# Nanobody substitutions against a Streptomyces regulatory protein

The target, a regulatory protein from Streptomyces: MRGKTLSPIMTSPAPPGARADSSPDMDDMLRRTRMDDQRRSQRPALPACVPGLYVQHRDRGFVAHITASEVAFSTVRGLTVSVPMAYGAGQATADTAEWLVSELLGNAVRACGDHVPLVVEVYVTGRSVQVNVHDPAADLLPHRSAVAMDSETAESGRGLGLLDMLAPGWDVVSSPVGKQIRCHIDAK

The starting binder, a nanobody (VHH): DVQLVESGGGLVQPGGSLRLSCAASGFTFSTSNMGWFRQAPGKEREFIGAIRGGGGNIFYAISEKGRFTISRDNSKNTLYLQMNSLRPEDTAVYYCAKDRDDDYLNLDYFDYWGQGTLVTVSS

A model of the two together, with the target as the first chain:
Amino acid sequence: MRGKTLSPIMTSPAPPGARADSSPDMDDMLRRTRMDDQRRSQRPALPACVPGLYVQHRDRGFVAHITASEVAFSTVRGLTVSVPMAYGAGQATADTAEWLVSELLGNAVRACGDHVPLVVEVYVTGRSVQVNVHDPAADLLPHRSAVAMDSETAESGRGLGLLDMLAPGWDVVSSPVGKQIRCHIDAK
Amino acid sequence: DVQLVESGGGLVQPGGSLRLSCAASGFTFSTSNMGWFRQAPGKEREFIGAIRGGGGNIFYAISEKGRFTISRDNSKNTLYLQMNSLRPEDTAVYYCAKDRDDDYLNLDYFDYWGQGTLVTVSS
């Protein structure tokens, strides 16, 4: 349902006053259109699609289809903080999600090389954040550890993985072309 | 040659505060993930929290809200644990640890450990 009476052609991004005289009808219509856009813009803004970076909304989150690159990673890390917070996640939870995403993306590059195709999905459930990362390295699975902390292994730091520390209960789902690592980050 | 040396432990009364330090050498501290652990007598070693290299993100595994704060000073190659409102159950040997450098999320994330510093909370 669109209450707008004006074509987008008339309402380019330029400031309202830069293109036309201050007609009362024109100013009112432009002001109402901007207010309506702001109200309907309850979702966080996503970047325009460019080669190697295609980001879509999903319920309470986003899905990014990327080719690994510094620009794509920087963008996805930023979205991993801003989007969950816009849906009510706390700063600490969003920061943990960003850390986890950064490590999963880095691991995918180390395993598969530059320009690896990745799919990053981040969304909010309650106050918690779900992070899912797909990479094509189907045969390189993270291991889960239950090593006791009373041995030489525990003293050396062995047996504690990042996934086990940041997202206890993480999981891996196979796909025809790789795997998806699924991480649930509880609200504090 | 990675070295981690904890200090700042000692005897403190309940309700007191201590700041533990971990002096690091032999690696690029500013880009390394670092963590704090403790082990109380007769108990398993407990993960306290970790701080990300480069980004400064902090994760706390224990739910002792506001009592413990992890920080780092990259100019001094030093990791800190500020502990406030200490209780007898905080009595433990406290260890700092450095992440492993290898390239995958697996079981040996923290490979290097200090010798530990003893904290005793007692009247």

The site includes a target helix bearing Trp99, Glu103 and Asn107, a loop around Leu160, and a helical stretch from Leu162 to Leu166. At the start, the binder's CDR2 loop gathers around target Trp99, while CDR3 reaches from target Asn107 to Met165. Numbering is sequential along each chain and follows no antibody scheme. All structures and binding effects here, however plausible, are computed rather than measured.

Each trial is compared with the reference, the best design so far.

## Trial 1: R52I

What happens when isoleucine replaces Arg52 in the binder's CDR2?

Result: The substitution is expected to reduce affinity greatly. Arg52 lies against target Trp99 and hydrogen-bonds to Ser102, despite the nearby positive charge of target Arg77. Isoleucine lacks that reach and polar tip, which may explain why the variant cannot be placed reliably.

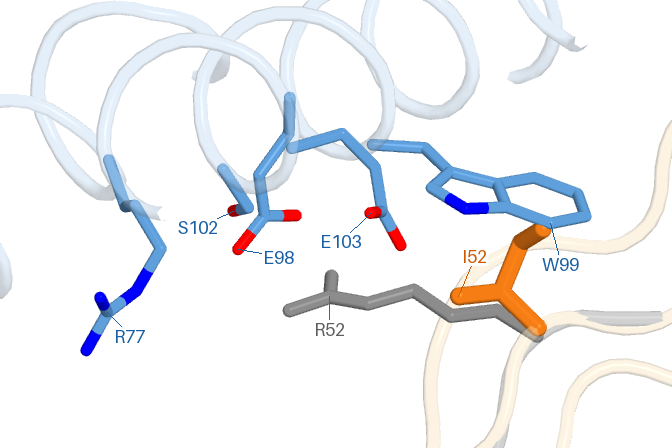
R52I laid onto the earlier pose near target Arg77, Trp99 and Ser102, with the old side chain gray, the new one orange and target residues blue. Only one of the repeated predictions is pictured each time, with dashes for its possible hydrogen bonds; some don't hold up in repeat predictions, and the text doesn't count them.

## Trial 2: I51Y

How does tyrosine fare at the neighboring CDR2 position?

Result: It is predicted to be tolerated, with no clear gain, so the reference stays. Both side chains only graze target Trp99, suggesting that this position contributes little directly, although the pose shifts.

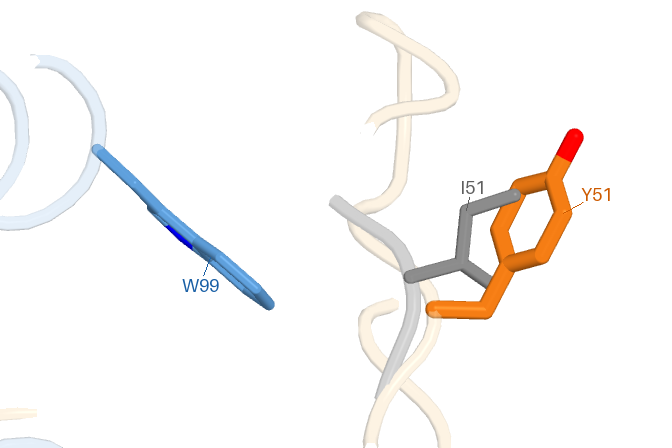
I51Y beside target Trp99.

## Trial 3: R52M

What does flexible methionine do at binder position 52?

Result: The variant comes out far behind in the prediction, with no dependable pose. Methionine resembles arginine's nonpolar stem but lacks the tip that bonds to target Ser102, so a long greasy chain seems insufficient.

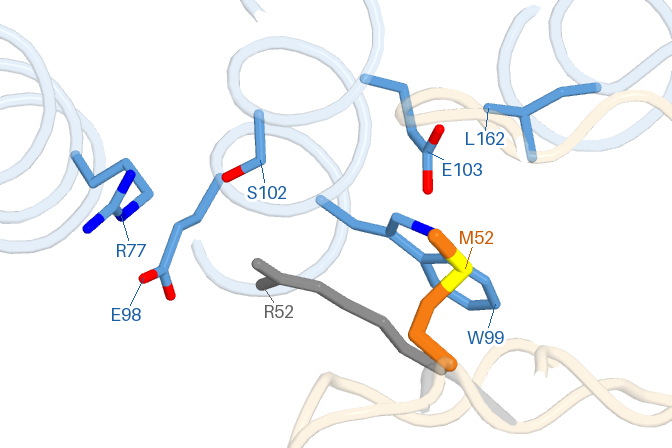
R52M laid onto the earlier pose near target Glu98, Trp99 and Ser102.

## Trial 4: Y104W/Y109S

What follows from enlarging one CDR3 tyrosine and shrinking another?

Result: The pair is predicted to be severely damaging. Binder Tyr104 touches target Asn107 and Leu140 and hydrogen-bonds to Lys179, while binder Tyr109 covers target Gly161, Leu162 and Met165. Tryptophan lacks the hydroxyl and serine lacks the ring, but the variant's placement is uncertain and neither can be blamed alone.

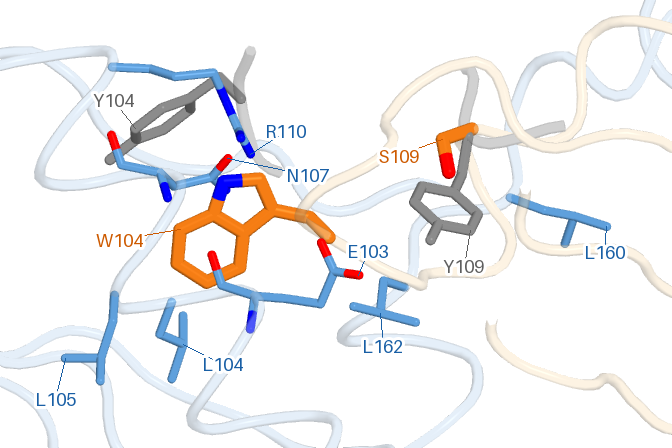
Y104W/Y109S laid onto the earlier pose near target Asn107, Leu160 and Leu162.

## Trial 5: R52H

How does histidine compare with the binder's Arg52?

Result: The variant is expected to be a weaker binder, and its pose is unresolved. Histidine can stack and hydrogen-bond, but it is shorter and mostly neutral, so it may struggle to engage target Trp99 and Ser102 together.

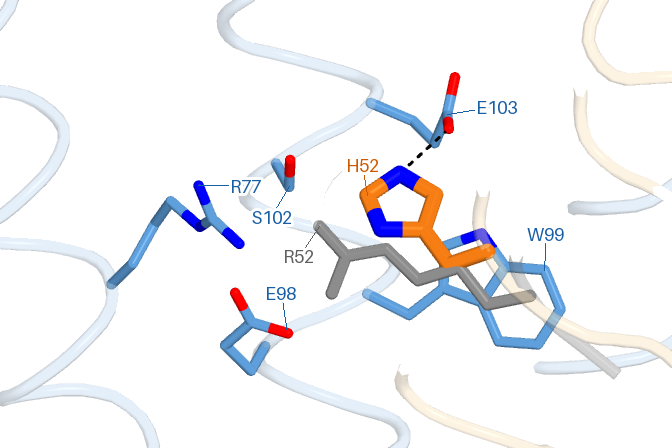
R52H near target Glu98, Trp99 and Ser102.

## Trial 6: N57W

What is the effect of tryptophan at CDR2 position 57?

Result: It is expected to reduce affinity. Binder Asn57 hydrogen-bonds to the backbone of target Asp95 and rests on Trp99. A bulky ring may not fit that arrangement, though no trustworthy pose is available to check.

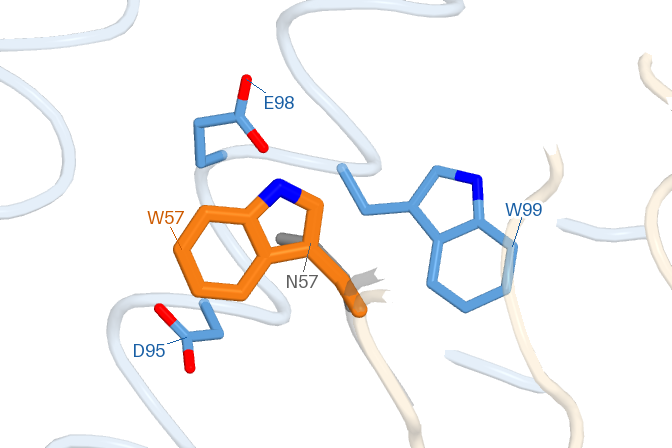
N57W near target Asp95, Glu98 and Trp99.

## Trial 7: L105N

What happens when Leu105 in CDR3 becomes polar asparagine?

Result: The variant comes out ahead in the prediction and becomes the reference. Leucine contacts target Leu104 and Asn107, whereas asparagine only brushes Asn107, so local contacts do not explain the gain. The shifted pose may: binder Tyr104 now meets target Arg110, and binder Asp111 hydrogen-bonds to the backbone of target Gly159.

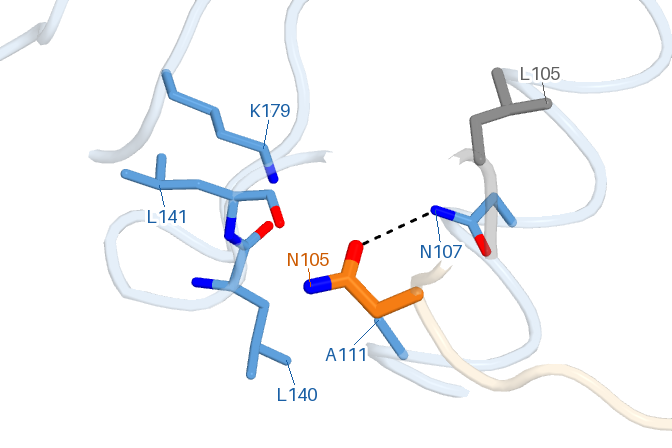
L105N near target Asn107 and Leu140, with the old binder laid onto the new pose.

## Trial 8: R52M

How does methionine at binder position 52 fare alongside Asn105?

Result: It is again predicted to be severely damaging, leaving no reliable pose. In this reference, Arg52 rests on target Trp99 and forms a salt bridge with Glu98, a pairing that neutral methionine cannot make.

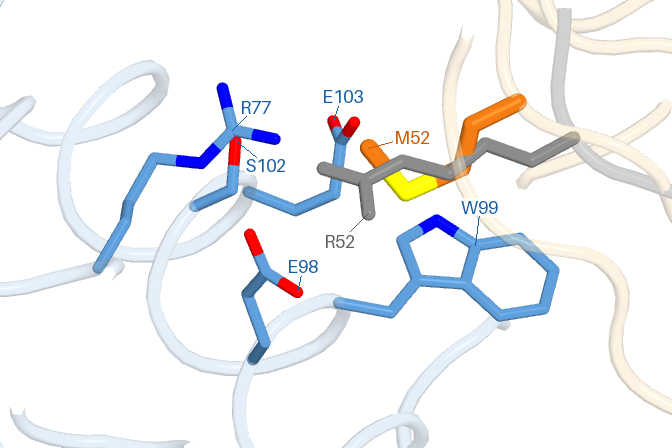
R52M near target Arg77, Glu98 and Trp99.

## Trial 9: L107Y

What does an aromatic ring do at CDR3 position 107?

Result: Tyrosine is expected to enhance affinity and is carried forward. Leucine touches target Leu104, Asn107 and Leu163. Tyrosine keeps target Leu104, reaches Leu140, Leu141, Pro142 and Ile181, and makes a backbone hydrogen bond with Leu162. The larger ring plausibly fills this hydrophobic patch more fully.

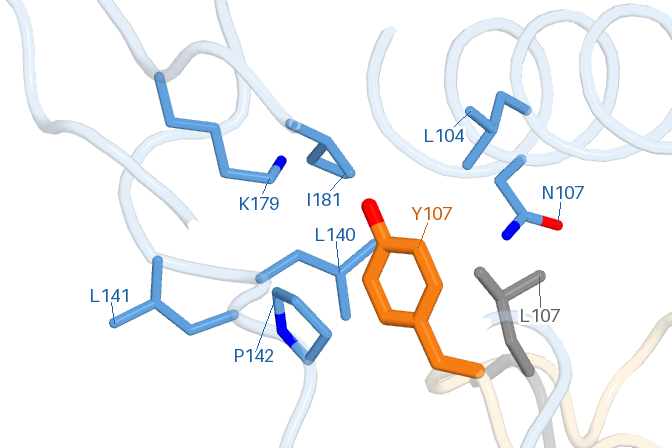
L107Y among target Leu104, Leu140, Leu141, Pro142 and Ile181.

## Trial 10: R52S

What if binder position 52 holds small, polar serine?

Result: The variant is expected to be a much weaker binder. Serine still touches target Trp99, but the salt bridge to Glu98 is gone. The pose shifts, and binder Tyr107 and Tyr109 each lose a hydrogen bond. New bonds from binder Asn57 apparently do not compensate.

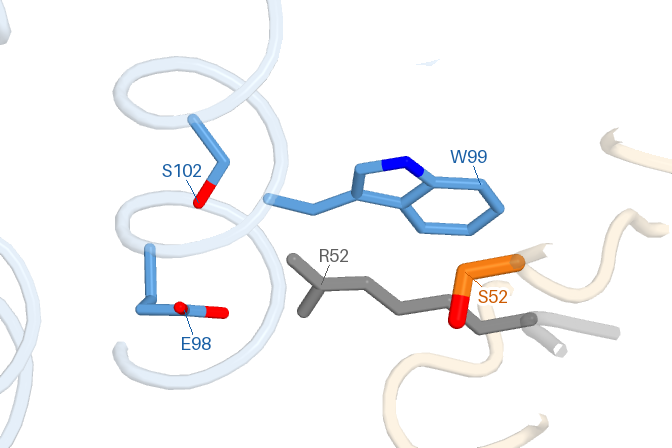
R52S near target Glu98, Trp99 and Ser102.

## Trial 11: N105L/N106F

What follows when two adjacent CDR3 asparagines become hydrophobic?

Result: The pair is predicted to be advantageous and joins the reference. Binder Asn105 touches target Asn107 and Arg110, while Asn106 has no stable partner. In the shifted pose, binder Leu105 meets target Leu104, Asn107, Pro142 and Leu163 and pairs its backbone with His143. Binder Phe106 lies against target Asn107, Leu140 and Leu141. Burying more nonpolar surface probably helps, but neither substitution is isolated here.

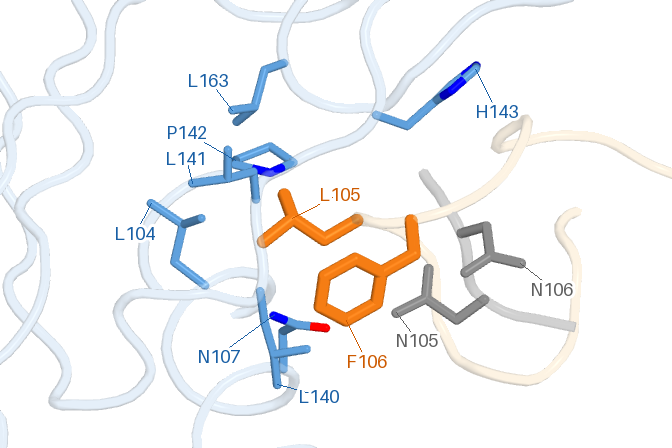
N105L/N106F near target Leu104, Leu140 and Pro142, with the old binder laid onto the new pose.

## Trial 12: Y109W

How does tryptophan compare with Tyr109 in CDR3?

Result: The variant is expected to be a stronger binder and becomes the reference. Tryptophan keeps the backbone bond to target Leu160 and the contacts with Leu162 and Met165. It trades a hydrogen bond to target Trp99 for packing against Trp99, Gly161 and Leu166, a surface that likely suits the broader ring. The pose shifts, and binder Arg52 loses its salt bridge, so that bridge alone seems not to explain arginine's value.

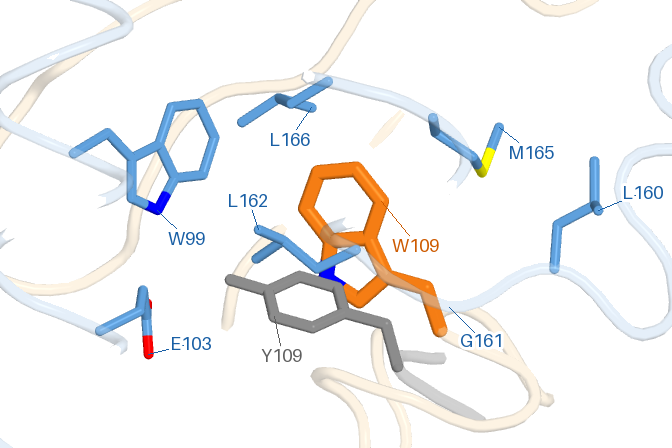
Y109W among target Trp99, Leu162, Met165 and Leu166.

## Trial 13: A50W/R52F

What do two added aromatic rings do in CDR2?

Result: They are expected to reduce affinity sharply, and no convincing pose emerges. Binder Ala50 only skims target Trp99, while Arg52 lies against it. Crowding, the loss of arginine, or both could be responsible.

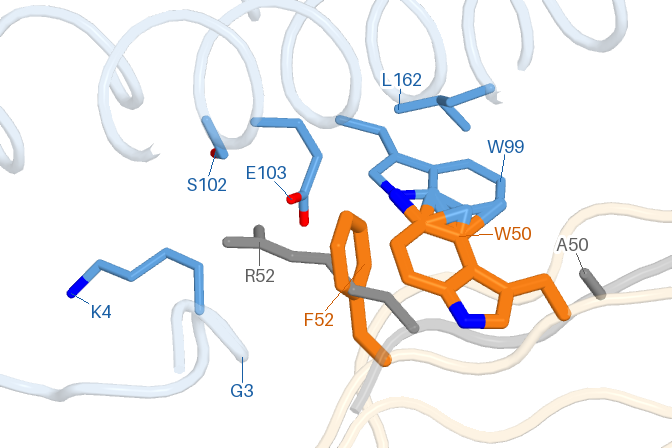
A50W/R52F near target Trp99, Ser102 and Glu103.

## Trial 14: A50S/D108M

What happens with serine in CDR2 and methionine in CDR3?

Result: The variant comes out far behind in the prediction and sits in a different pose. Binder Ser50, like alanine, hardly meets target Trp99. Binder Asp108 hydrogen-bonds to the backbone of target Gly159, whereas Met108 contacts target Leu162 and pairs with its backbone. Losing the aspartate's anchor may matter, but the two effects cannot be separated.

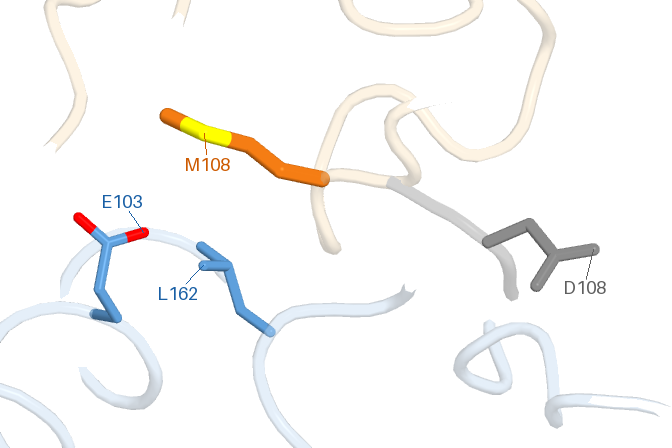
D108M near target Glu103 and Leu162, with the old binder laid onto the new pose.

## Trial 15: F59W/F106L

What follows from enlarging a CDR2 phenylalanine and shrinking one in CDR3?

Result: The pair is predicted to be highly damaging. As the pose shifts, binder Trp59 keeps target Thr96, Trp99 and Leu166 and exchanges Lys188 for Met165. The reference's Phe106 sits against target Pro142, Leu163 and Trp170, but Leu106 reaches only Leu140. Leaving that patch is a plausible cost, though Trp59 may contribute.

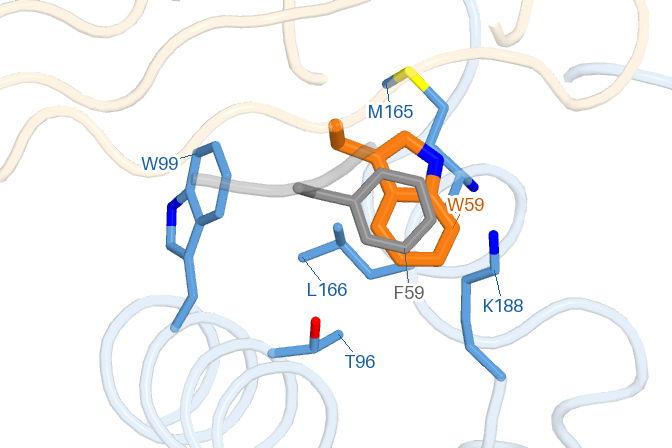
F59W near target Thr96, Trp99, Met165, Leu166 and Lys188.

## Trial 16: N57L/F106V

How do aliphatic side chains fare at binder positions 57 and 106?

Result: The variant comes out behind in the prediction. Binder Leu57 touches target Asp95 and Trp99 but cannot make asparagine's hydrogen bonds to Asp95 and Glu98. Binder Val106 leaves the patch around target Trp170 and merely grazes Asn107 in a shifted pose. Either loss could matter.

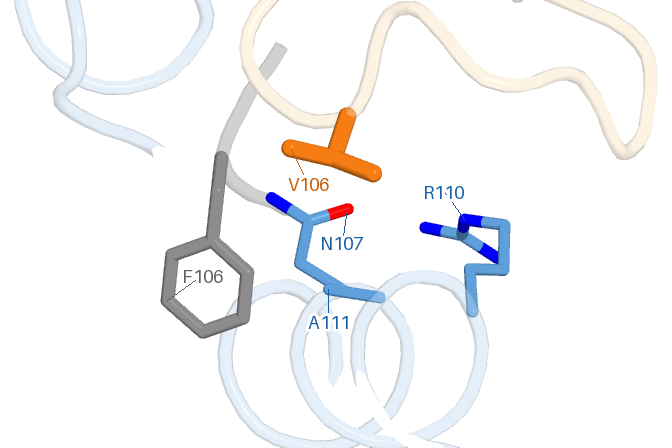
F106V near target Asn107, Arg110 and Ala111, with the old binder laid onto the new pose.

## The best design: N106F/L107Y/Y109W

The trial 12 variant is the best overall: DVQLVESGGGLVQPGGSLRLSCAASGFTFSTSNMGWFRQAPGKEREFIGAIRGGGGNIFYAISEKGRFTISRDNSKNTLYLQMNSLRPEDTAVYYCAKDRDDDYLFYDWFDYWGQGTLVTVSS

With binder position 105 back to leucine, it has a confidently modelled interface and is expected to be a much stronger binder than the start.

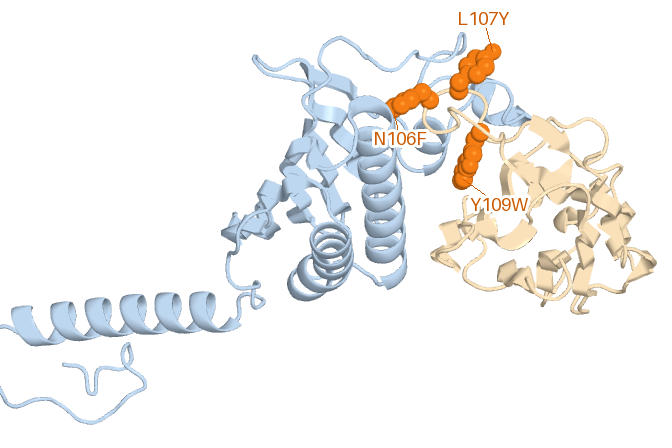
The final complex, with the target pale blue, the binder pale orange and side chains that differ from the start as orange spheres.

## What this target wants from a binder

The predictions favor a CDR3 rich in large hydrophobic side chains. Binder Trp109 sits among target Trp99, Leu162 and Met165, and binder Phe106 covers target Pro142, Leu163 and Trp170. Binder Tyr107 is favored when introduced, although it keeps no steady contact in the final pose. Binder Tyr104, Leu105, Asp108 and Trp109 add hydrogen bonds to the target backbone between Gly159 and Leu163. The preference at binder position 105 appears to depend on its neighbors.

In CDR2, the predictions favor surrounding target Trp99 with a long, charged Arg52, a small, hydrogen-bonding Asn57 and an aromatic Phe59. They disfavor every tested replacement of Arg52, as well as tryptophan at 57. Shrinking the binder's rings at 106 or 109 and replacing Asp108 also look best avoided, though that evidence comes only from paired substitutions.